The binder covered a largely hydrophobic, helical surface of a VanZ-like domain-containing protein from Shewanellaceae. Small glycines and alanines lay there among leucines, isoleucines and aromatic rings, with polar residues toward the edges.

Target sequence: MDKVGHFGSFFALAWLTYGAFKPKWYWLTSALAAYALLIEVIQGFLPYRSASLADFIADLAGVAAFYIALMSYHKLKSQLARQG

Starting design, a 74-residue minibinder: PSPSEVLFHVMLYTLETAFRVVERREEVEEEVERLREEGGSEEEVEELEEEDEAEARAAAFEAFFKTFVAQLLA

Predicted starting complex, target first:
Amino acid sequence: MDKVGHFGSFFALAWLTYGAFKPKWYWLTSALAAYALLIEVIQGFLPYRSASLADFIADLAGVAAFYIALMSYHKLKSQLARQG
Amino acid sequence: PSPSEVLFHVMLYTLETAFRVVERREEVEEEVERLREEGGSEEEVEELEEEDEAEARAAAFEAFFKTFVAQLLA
């Protein structure tokens, strides 16, 4: 359940960051990976929370899914543009 | 509300924000083209782009903060 929230949140953050900054793929992925790591590190210091590798992986999967979707969208849009 | 509910709501907020930002960036690009066709100054174009960028970046930073808090709770 919480893995969907982690995945979806980082998918959405990747999309928003892309729209707001239009960064290169390596800046987008690196920044969000660092952010996810920061969150996990801070969780490790909290008495009620512990760092979770599964949560970190879910965050990164969300970023990867966004990038895959973006590449697919651009490919499809390029094909449609040739017709019109 | 439970921590997973908070995270889910922040996720939906961030998705809506991303859609709005991307849509606004496209609208501004169209407006810039019209200004240039009408002989508008480069100053007018820069001001419009600068305002749009500031708004988009502010929305992104807000979403990062909300996600940070929500994920620490979840």

All structures and binding outcomes described here were computed predictions, and none came from an experiment.

In the starting model, binder helix 1 ran along the target from Gly5 to Ala20, crossing Ala12, Trp15 and Leu16. Helix 2 came back over the target's Phe21 and Leu13 and reached Tyr35, Ile39 and Ile42. A script chose the mutations, and each variant was built on and compared with the baseline, the best design at that point.

## Variant 1: A60V

Carrying A60V, the binder was predicted to attach about as firmly as before. Ala60, in helix 2, rested against target Leu16, and valine kept that contact while also reaching target Phe21. Helix 1 meanwhile gained packing on target Ala20 but gave up contacts with Trp15 and Gly19, so gains and losses may have cancelled. The starting design remained the baseline.

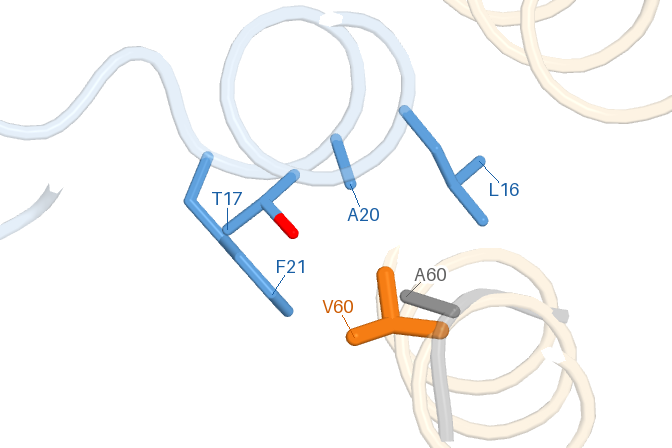
A60V, with the old side chain in gray, the new one in orange, and target Leu16, Thr17, Ala20 and Phe21 in blue. Dashes in these pictures mark polar contacts in a single prediction; the description keeps to bonds found in a majority of the models.

## Variant 2: D52F

Following D52F, the complex showed greatly improved predicted binding. Asp52, in helix 2, had no lasting contact with the target, and phenylalanine only grazed target Gly19 and Ala20. Nearby packing rearranged, with binder Val21 shifting from target Gly19 to Ala20 and binder Ala60 from target Leu16 to Phe21. A ring may suit this nonpolar patch better than a carboxylate, though such light contact did not explain the size of the gain. D52F was carried forward.

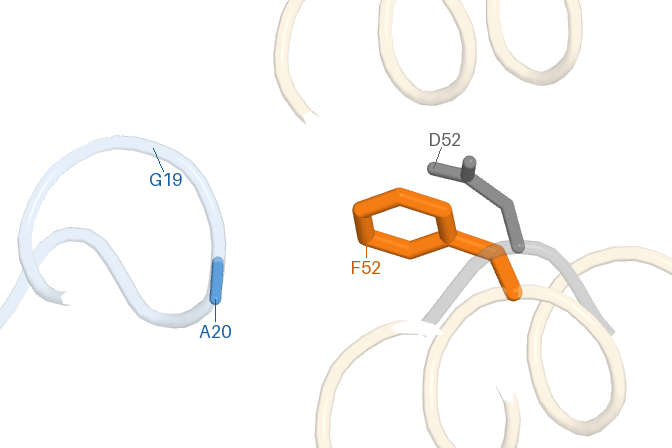
D52F beside target Gly19 and Ala20.

## Variant 3: M11Q

M11Q amounted to a large downgrade in modelled binding. Met11, in helix 1, lay over target Gly8 and Ser9. Glutamine kept those contacts and added a hydrogen bond to the backbone of target Gly5, but binder Ser4 lost its bond to target Asp2, and binder Gln71 lost touch with target Phe10 and Asp59. Burying an amide probably cost more in lost hydration than the new bond repaid. Met11 stayed.

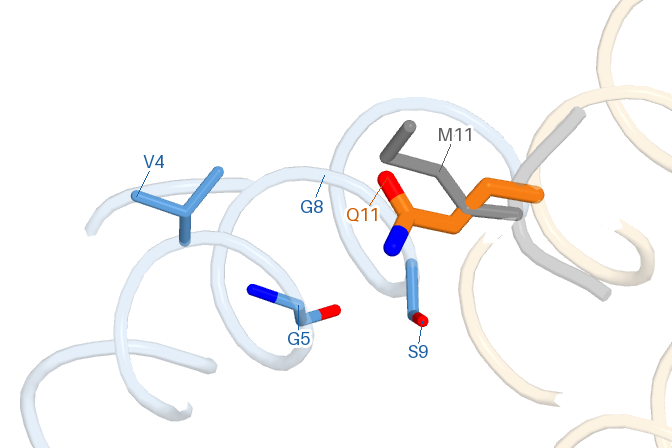
M11Q with target Val4, Gly5, Gly8 and Ser9.

## Variant 4: E47A

With E47A, the binder was expected to hold the target with roughly equal firmness. Neither glutamate nor alanine at this helix 2 position made lasting contact with the target, which likely explains why removing the charge mattered little. The baseline was unchanged.

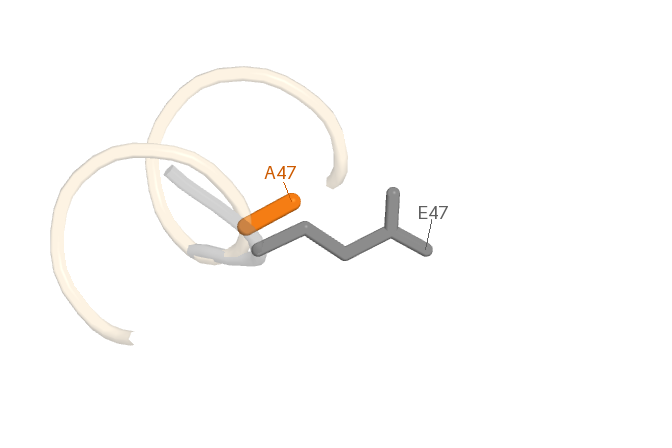
E47A, with no target residue near enough to be drawn.

## Variant 5: S4E

After S4E, computed binding was essentially unchanged. Ser4, early in helix 1, formed a hydrogen bond with target Asp2, whereas glutamate only brushed that residue, as might be expected of two negative side chains. The serine's bond therefore seemed to contribute little. The mutation was not kept.

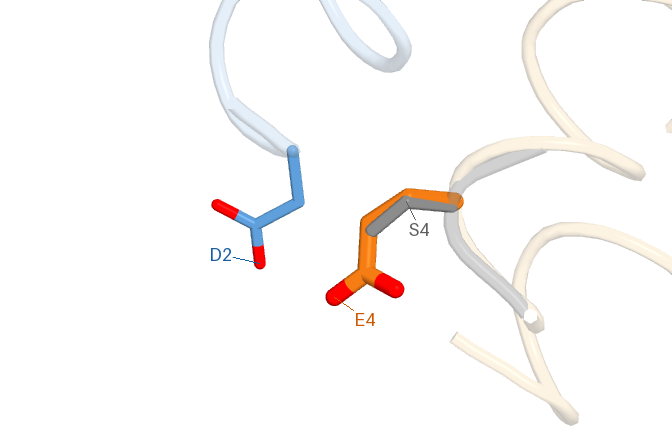
S4E next to target Asp2.

## Variant 6: L15F

L15F came out as a neutral mutation for predicted binding. Leu15, in helix 1, sat against target Ala12 and Trp15, and the larger ring extended to Gly8 and Phe11 as well. Binder Gln71, however, lost its packing on target Phe10 and its hydrogen bond to target Asp59. The site apparently had room for an aromatic ring without any net benefit, and leucine was retained.

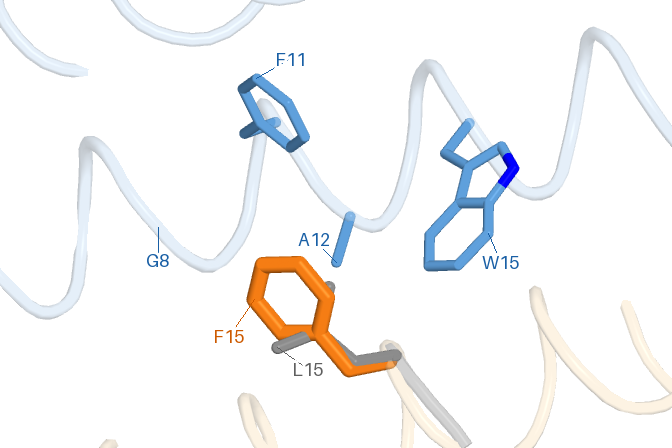
L15F among target Gly8, Phe11, Ala12 and Trp15.

## Variant 7: R25V

Carrying R25V, the binder was predicted to attach far less firmly. Arg25, in helix 1, donated hydrogen bonds to the backbone of target Gly19 and Ala20, near the end of a target helix, despite lying close to the like charge of target Lys22. Valine could make no such bonds and scarcely reached Lys22, and the surrounding packing shifted. The arginine probably anchored this end of the interface by capping exposed carbonyls. It stayed in the baseline.

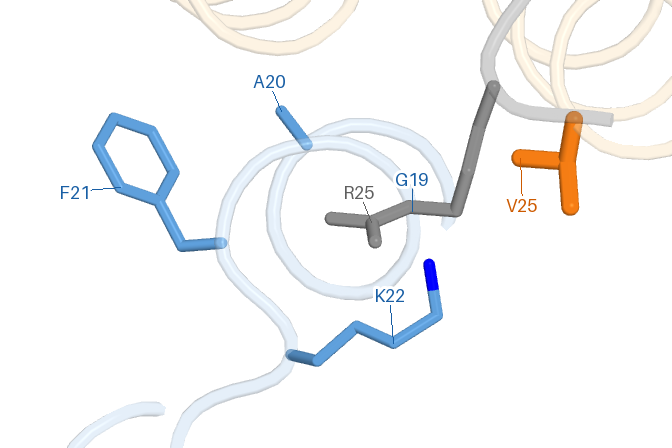
R25V with target Gly19, Ala20, Phe21 and Lys22.

## Variant 8: L72Q

Following L72Q, the complex showed about the same modelled binding. Leu72, near the end of helix 2, leaned on target Ile42, Gln43 and Leu46. Glutamine still met Ile42 and Leu46, preserved the backbone hydrogen bond with target Arg49, and added a bond to the backbone of target Ile39. This edge position seemed to accept a polar side chain long enough to pack. Leu72 was retained.

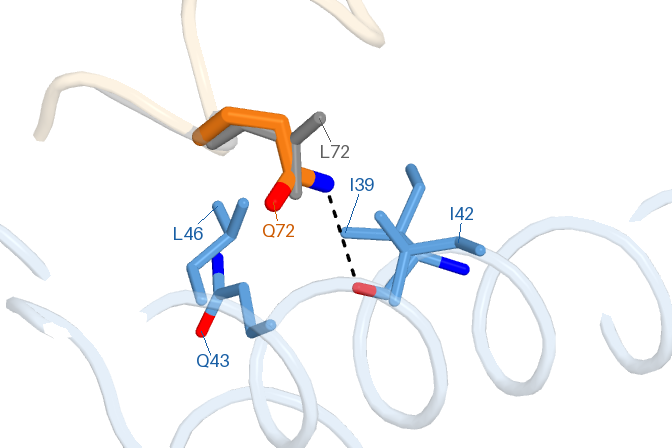
L72Q near target Ile39, Ile42, Gln43 and Leu46.

## Variant 9: A63I

A63I was a downgrade to predicted binding. Ala63, in helix 2, made only glancing contact with target Leu13 and Leu16. Isoleucine settled against Leu16, but binder Thr17 lost that same partner, binder Thr67 came off target Leu13, and binder Ser4 lost its bond to target Asp2. The branched side chain may have crowded neighbours that already fitted well, and it was discarded.

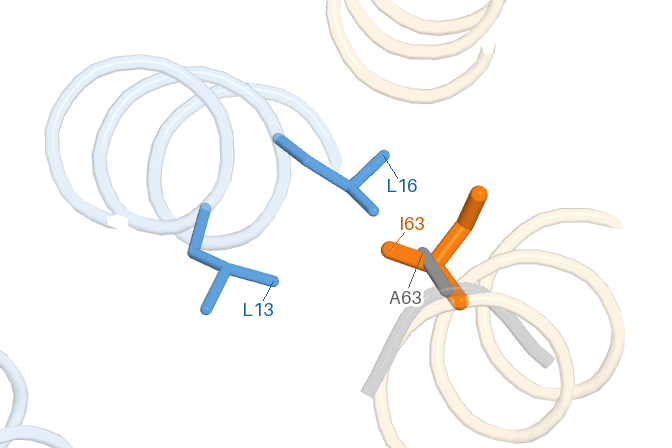
A63I facing target Leu13 and Leu16.

## Variant 10: A60F

With A60F, the binder was expected to attach about as firmly as the baseline. Ala60 by now touched target Phe21, and phenylalanine added target Thr17, while helix 1 picked up contacts with target Phe11 and Gly19. Together with A60V, this suggested that position 60 tolerated hydrophobic bulk without needing it. Alanine stayed.

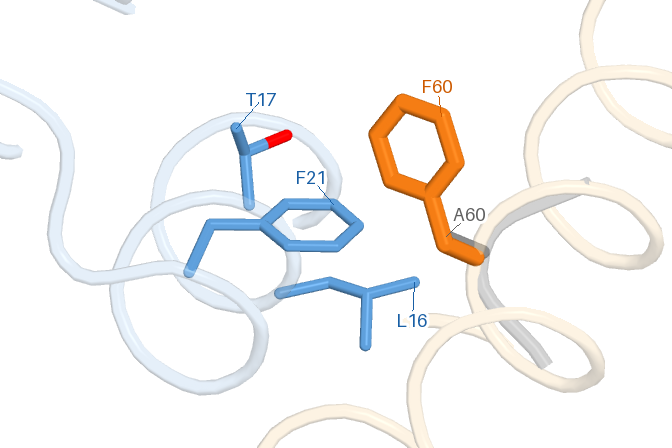
A60F with target Leu16, Thr17 and Phe21.

## Variant 11: L73N

Following L73N, the complex showed improved computed binding. At this position, the last in helix 2, leucine and asparagine alike only skimmed target Arg49, so the contacts did not explain the result. A polar residue may simply suit an exposed helix end better. L73N joined D52F in the baseline.

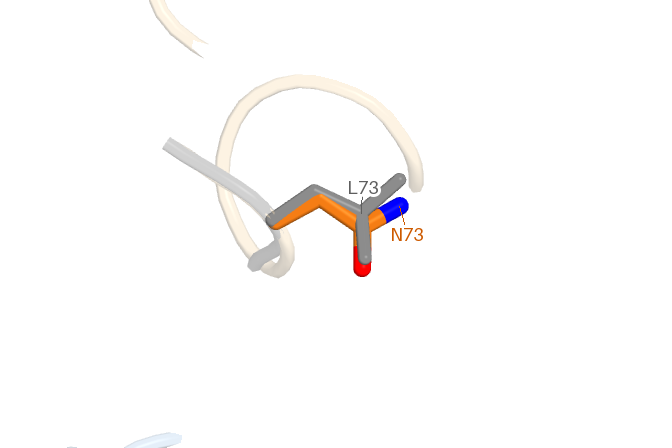
L73N, with no target residue close enough to appear.

## Variant 12: F68W

F68W was a severe downgrade to modelled binding. Phe68, in helix 2, nestled against target Tyr35, Ile39 and Ile42. Tryptophan kept these partners, reached target Leu38 and added a backbone hydrogen bond with Tyr35, so no lost contact accounted for the drop. The bulkier indole may have fitted this hydrophobic patch less well even while touching more of it. Phe68 was kept.

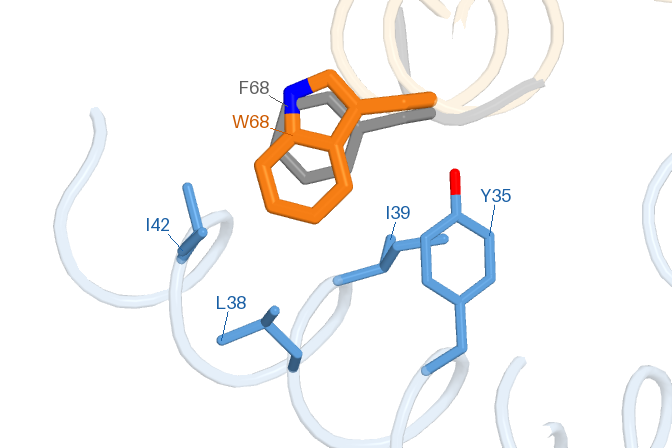
F68W against target Tyr35, Leu38, Ile39 and Ile42.

## Variant 13: L72A

Carrying L72A, the binder was predicted to attach less firmly. Leu72 covered target Ile42 and Gln43 and made a backbone hydrogen bond with target Arg49, whereas alanine left only faint contacts in the area. Since glutamine had been tolerated, reach probably mattered more here than a strictly nonpolar side chain. The baseline kept leucine.

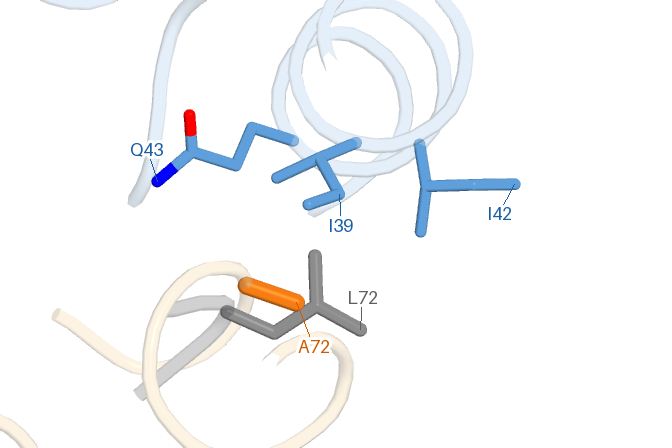
L72A near target Ile39, Ile42 and Gln43.

## Variant 14: M11G

After M11G, the complex showed impaired predicted binding. Glycine gave up methionine's packing on target Gly8 and Ser9 and only grazed target Ala12. New contacts from binder Thr14 to target Leu16 and from binder Gln71 to target Ser9 evidently did not compensate, and glycine may also have loosened helix 1. Read with M11Q, this pointed to a need for both length and nonpolar character. Met11 again stayed.

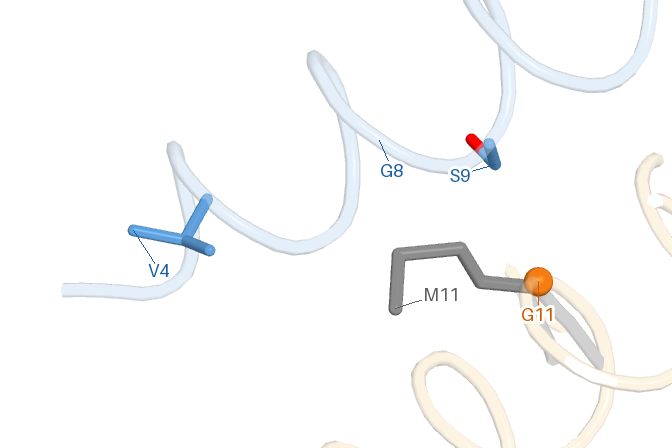
M11G with target Val4, Gly8 and Ser9.

## Variant 15: V21L

V21L counted as a large downgrade to computed binding. Val21, in helix 1, fitted against target Leu16, Gly19 and Ala20. Leucine kept Leu16 and Ala20 but lost Gly19, and neighbouring binder Val22 came away from target Trp15. Small target residues let helices approach closely, so the longer side chain may have propped them apart. Valine was retained.

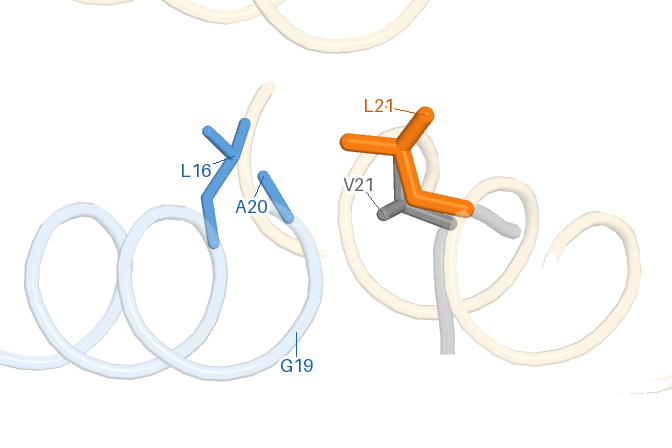
V21L beside target Leu16, Gly19 and Ala20.

## Variant 16: L15Y

With L15Y, the binder was expected to hold the target less firmly. Leu15 in this baseline contacted target Phe11, Ala12 and Trp15. Tyrosine kept them all, reached target Gly8 and formed a hydrogen bond with its backbone. Because phenylalanine had been neutral, the hydroxyl was the likely liability, perhaps costing more to bury than its bond returned. The mutation was dropped.

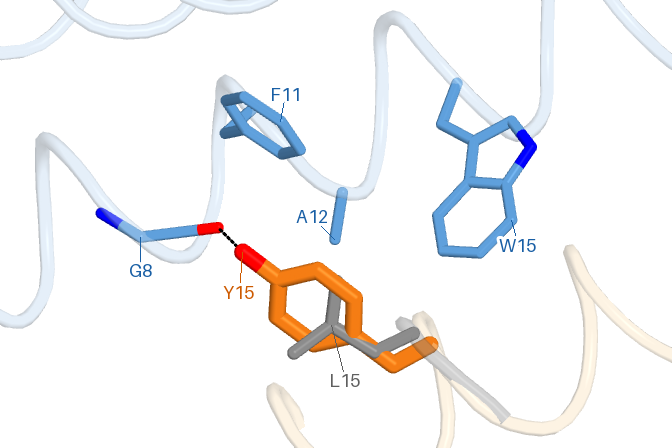
L15Y among target Gly8, Phe11, Ala12 and Trp15.

## Variant 17: F8H

Following F8H, the complex showed improved predicted binding. Phe8, in helix 1, had no persistent contact with the target, while histidine lay against target Asp2 and formed a hydrogen bond with it. Unlike a phenyl ring, an imidazole can donate a hydrogen bond to a carboxylate, which plausibly suited this polar edge. F8H was carried forward.

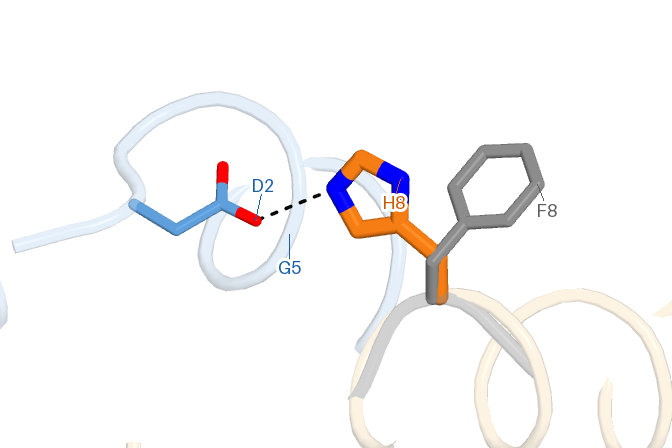
F8H near target Asp2 and Gly5.

## The resulting design

The best design overall carried F8H/D52F/L73N. Its predicted binding was far better than that of the starting design, and its interface was modelled with confidence.

Final sequence: PSPSEVLHHVMLYTLETAFRVVERREEVEEEVERLREEGGSEEEVEELEEEFEAEARAAAFEAFFKTFVAQLNA

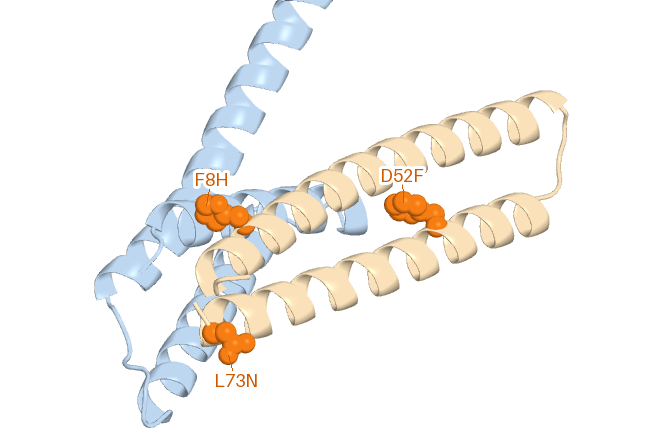
The whole final complex, with the target in pale blue, the binder in pale orange and the F8H/D52F/L73N side chains as orange spheres.

## What this target wants from a binder

The predictions favored a closely fitted hydrophobic core. On helix 1, that meant a long nonpolar Met11 over target Gly8 and Ser9, leucine or phenylalanine at position 15 against target Ala12 and Trp15, and a compact Val21 at target Leu16 and Ala20. On helix 2, it meant a small Ala63, Phe68 on target Tyr35, Ile39 and Ile42, and a side chain at position 72 long enough to reach Ile42. Binder Thr14, Ala18, Phe64 and Gln71 also lined the interface but were never varied.

At the edges, the models favored binder Arg25 bonding to the backbone of target Gly19 and Ala20, and binder His8 paired with target Asp2. They also preferred phenylalanine to aspartate at binder position 52 and asparagine to leucine at 73, for reasons the contacts left unclear. The substitutions tried at binder positions 4, 47 and 60 made little difference.

The changes to avoid in the binder were added polar groups at positions 11 and 15, extra bulk at 21, 63 and 68, and shortened side chains at 11, 25 and 72. A new contact or hydrogen bond was not enough in itself, since several variants gained one and were still predicted to bind more weakly.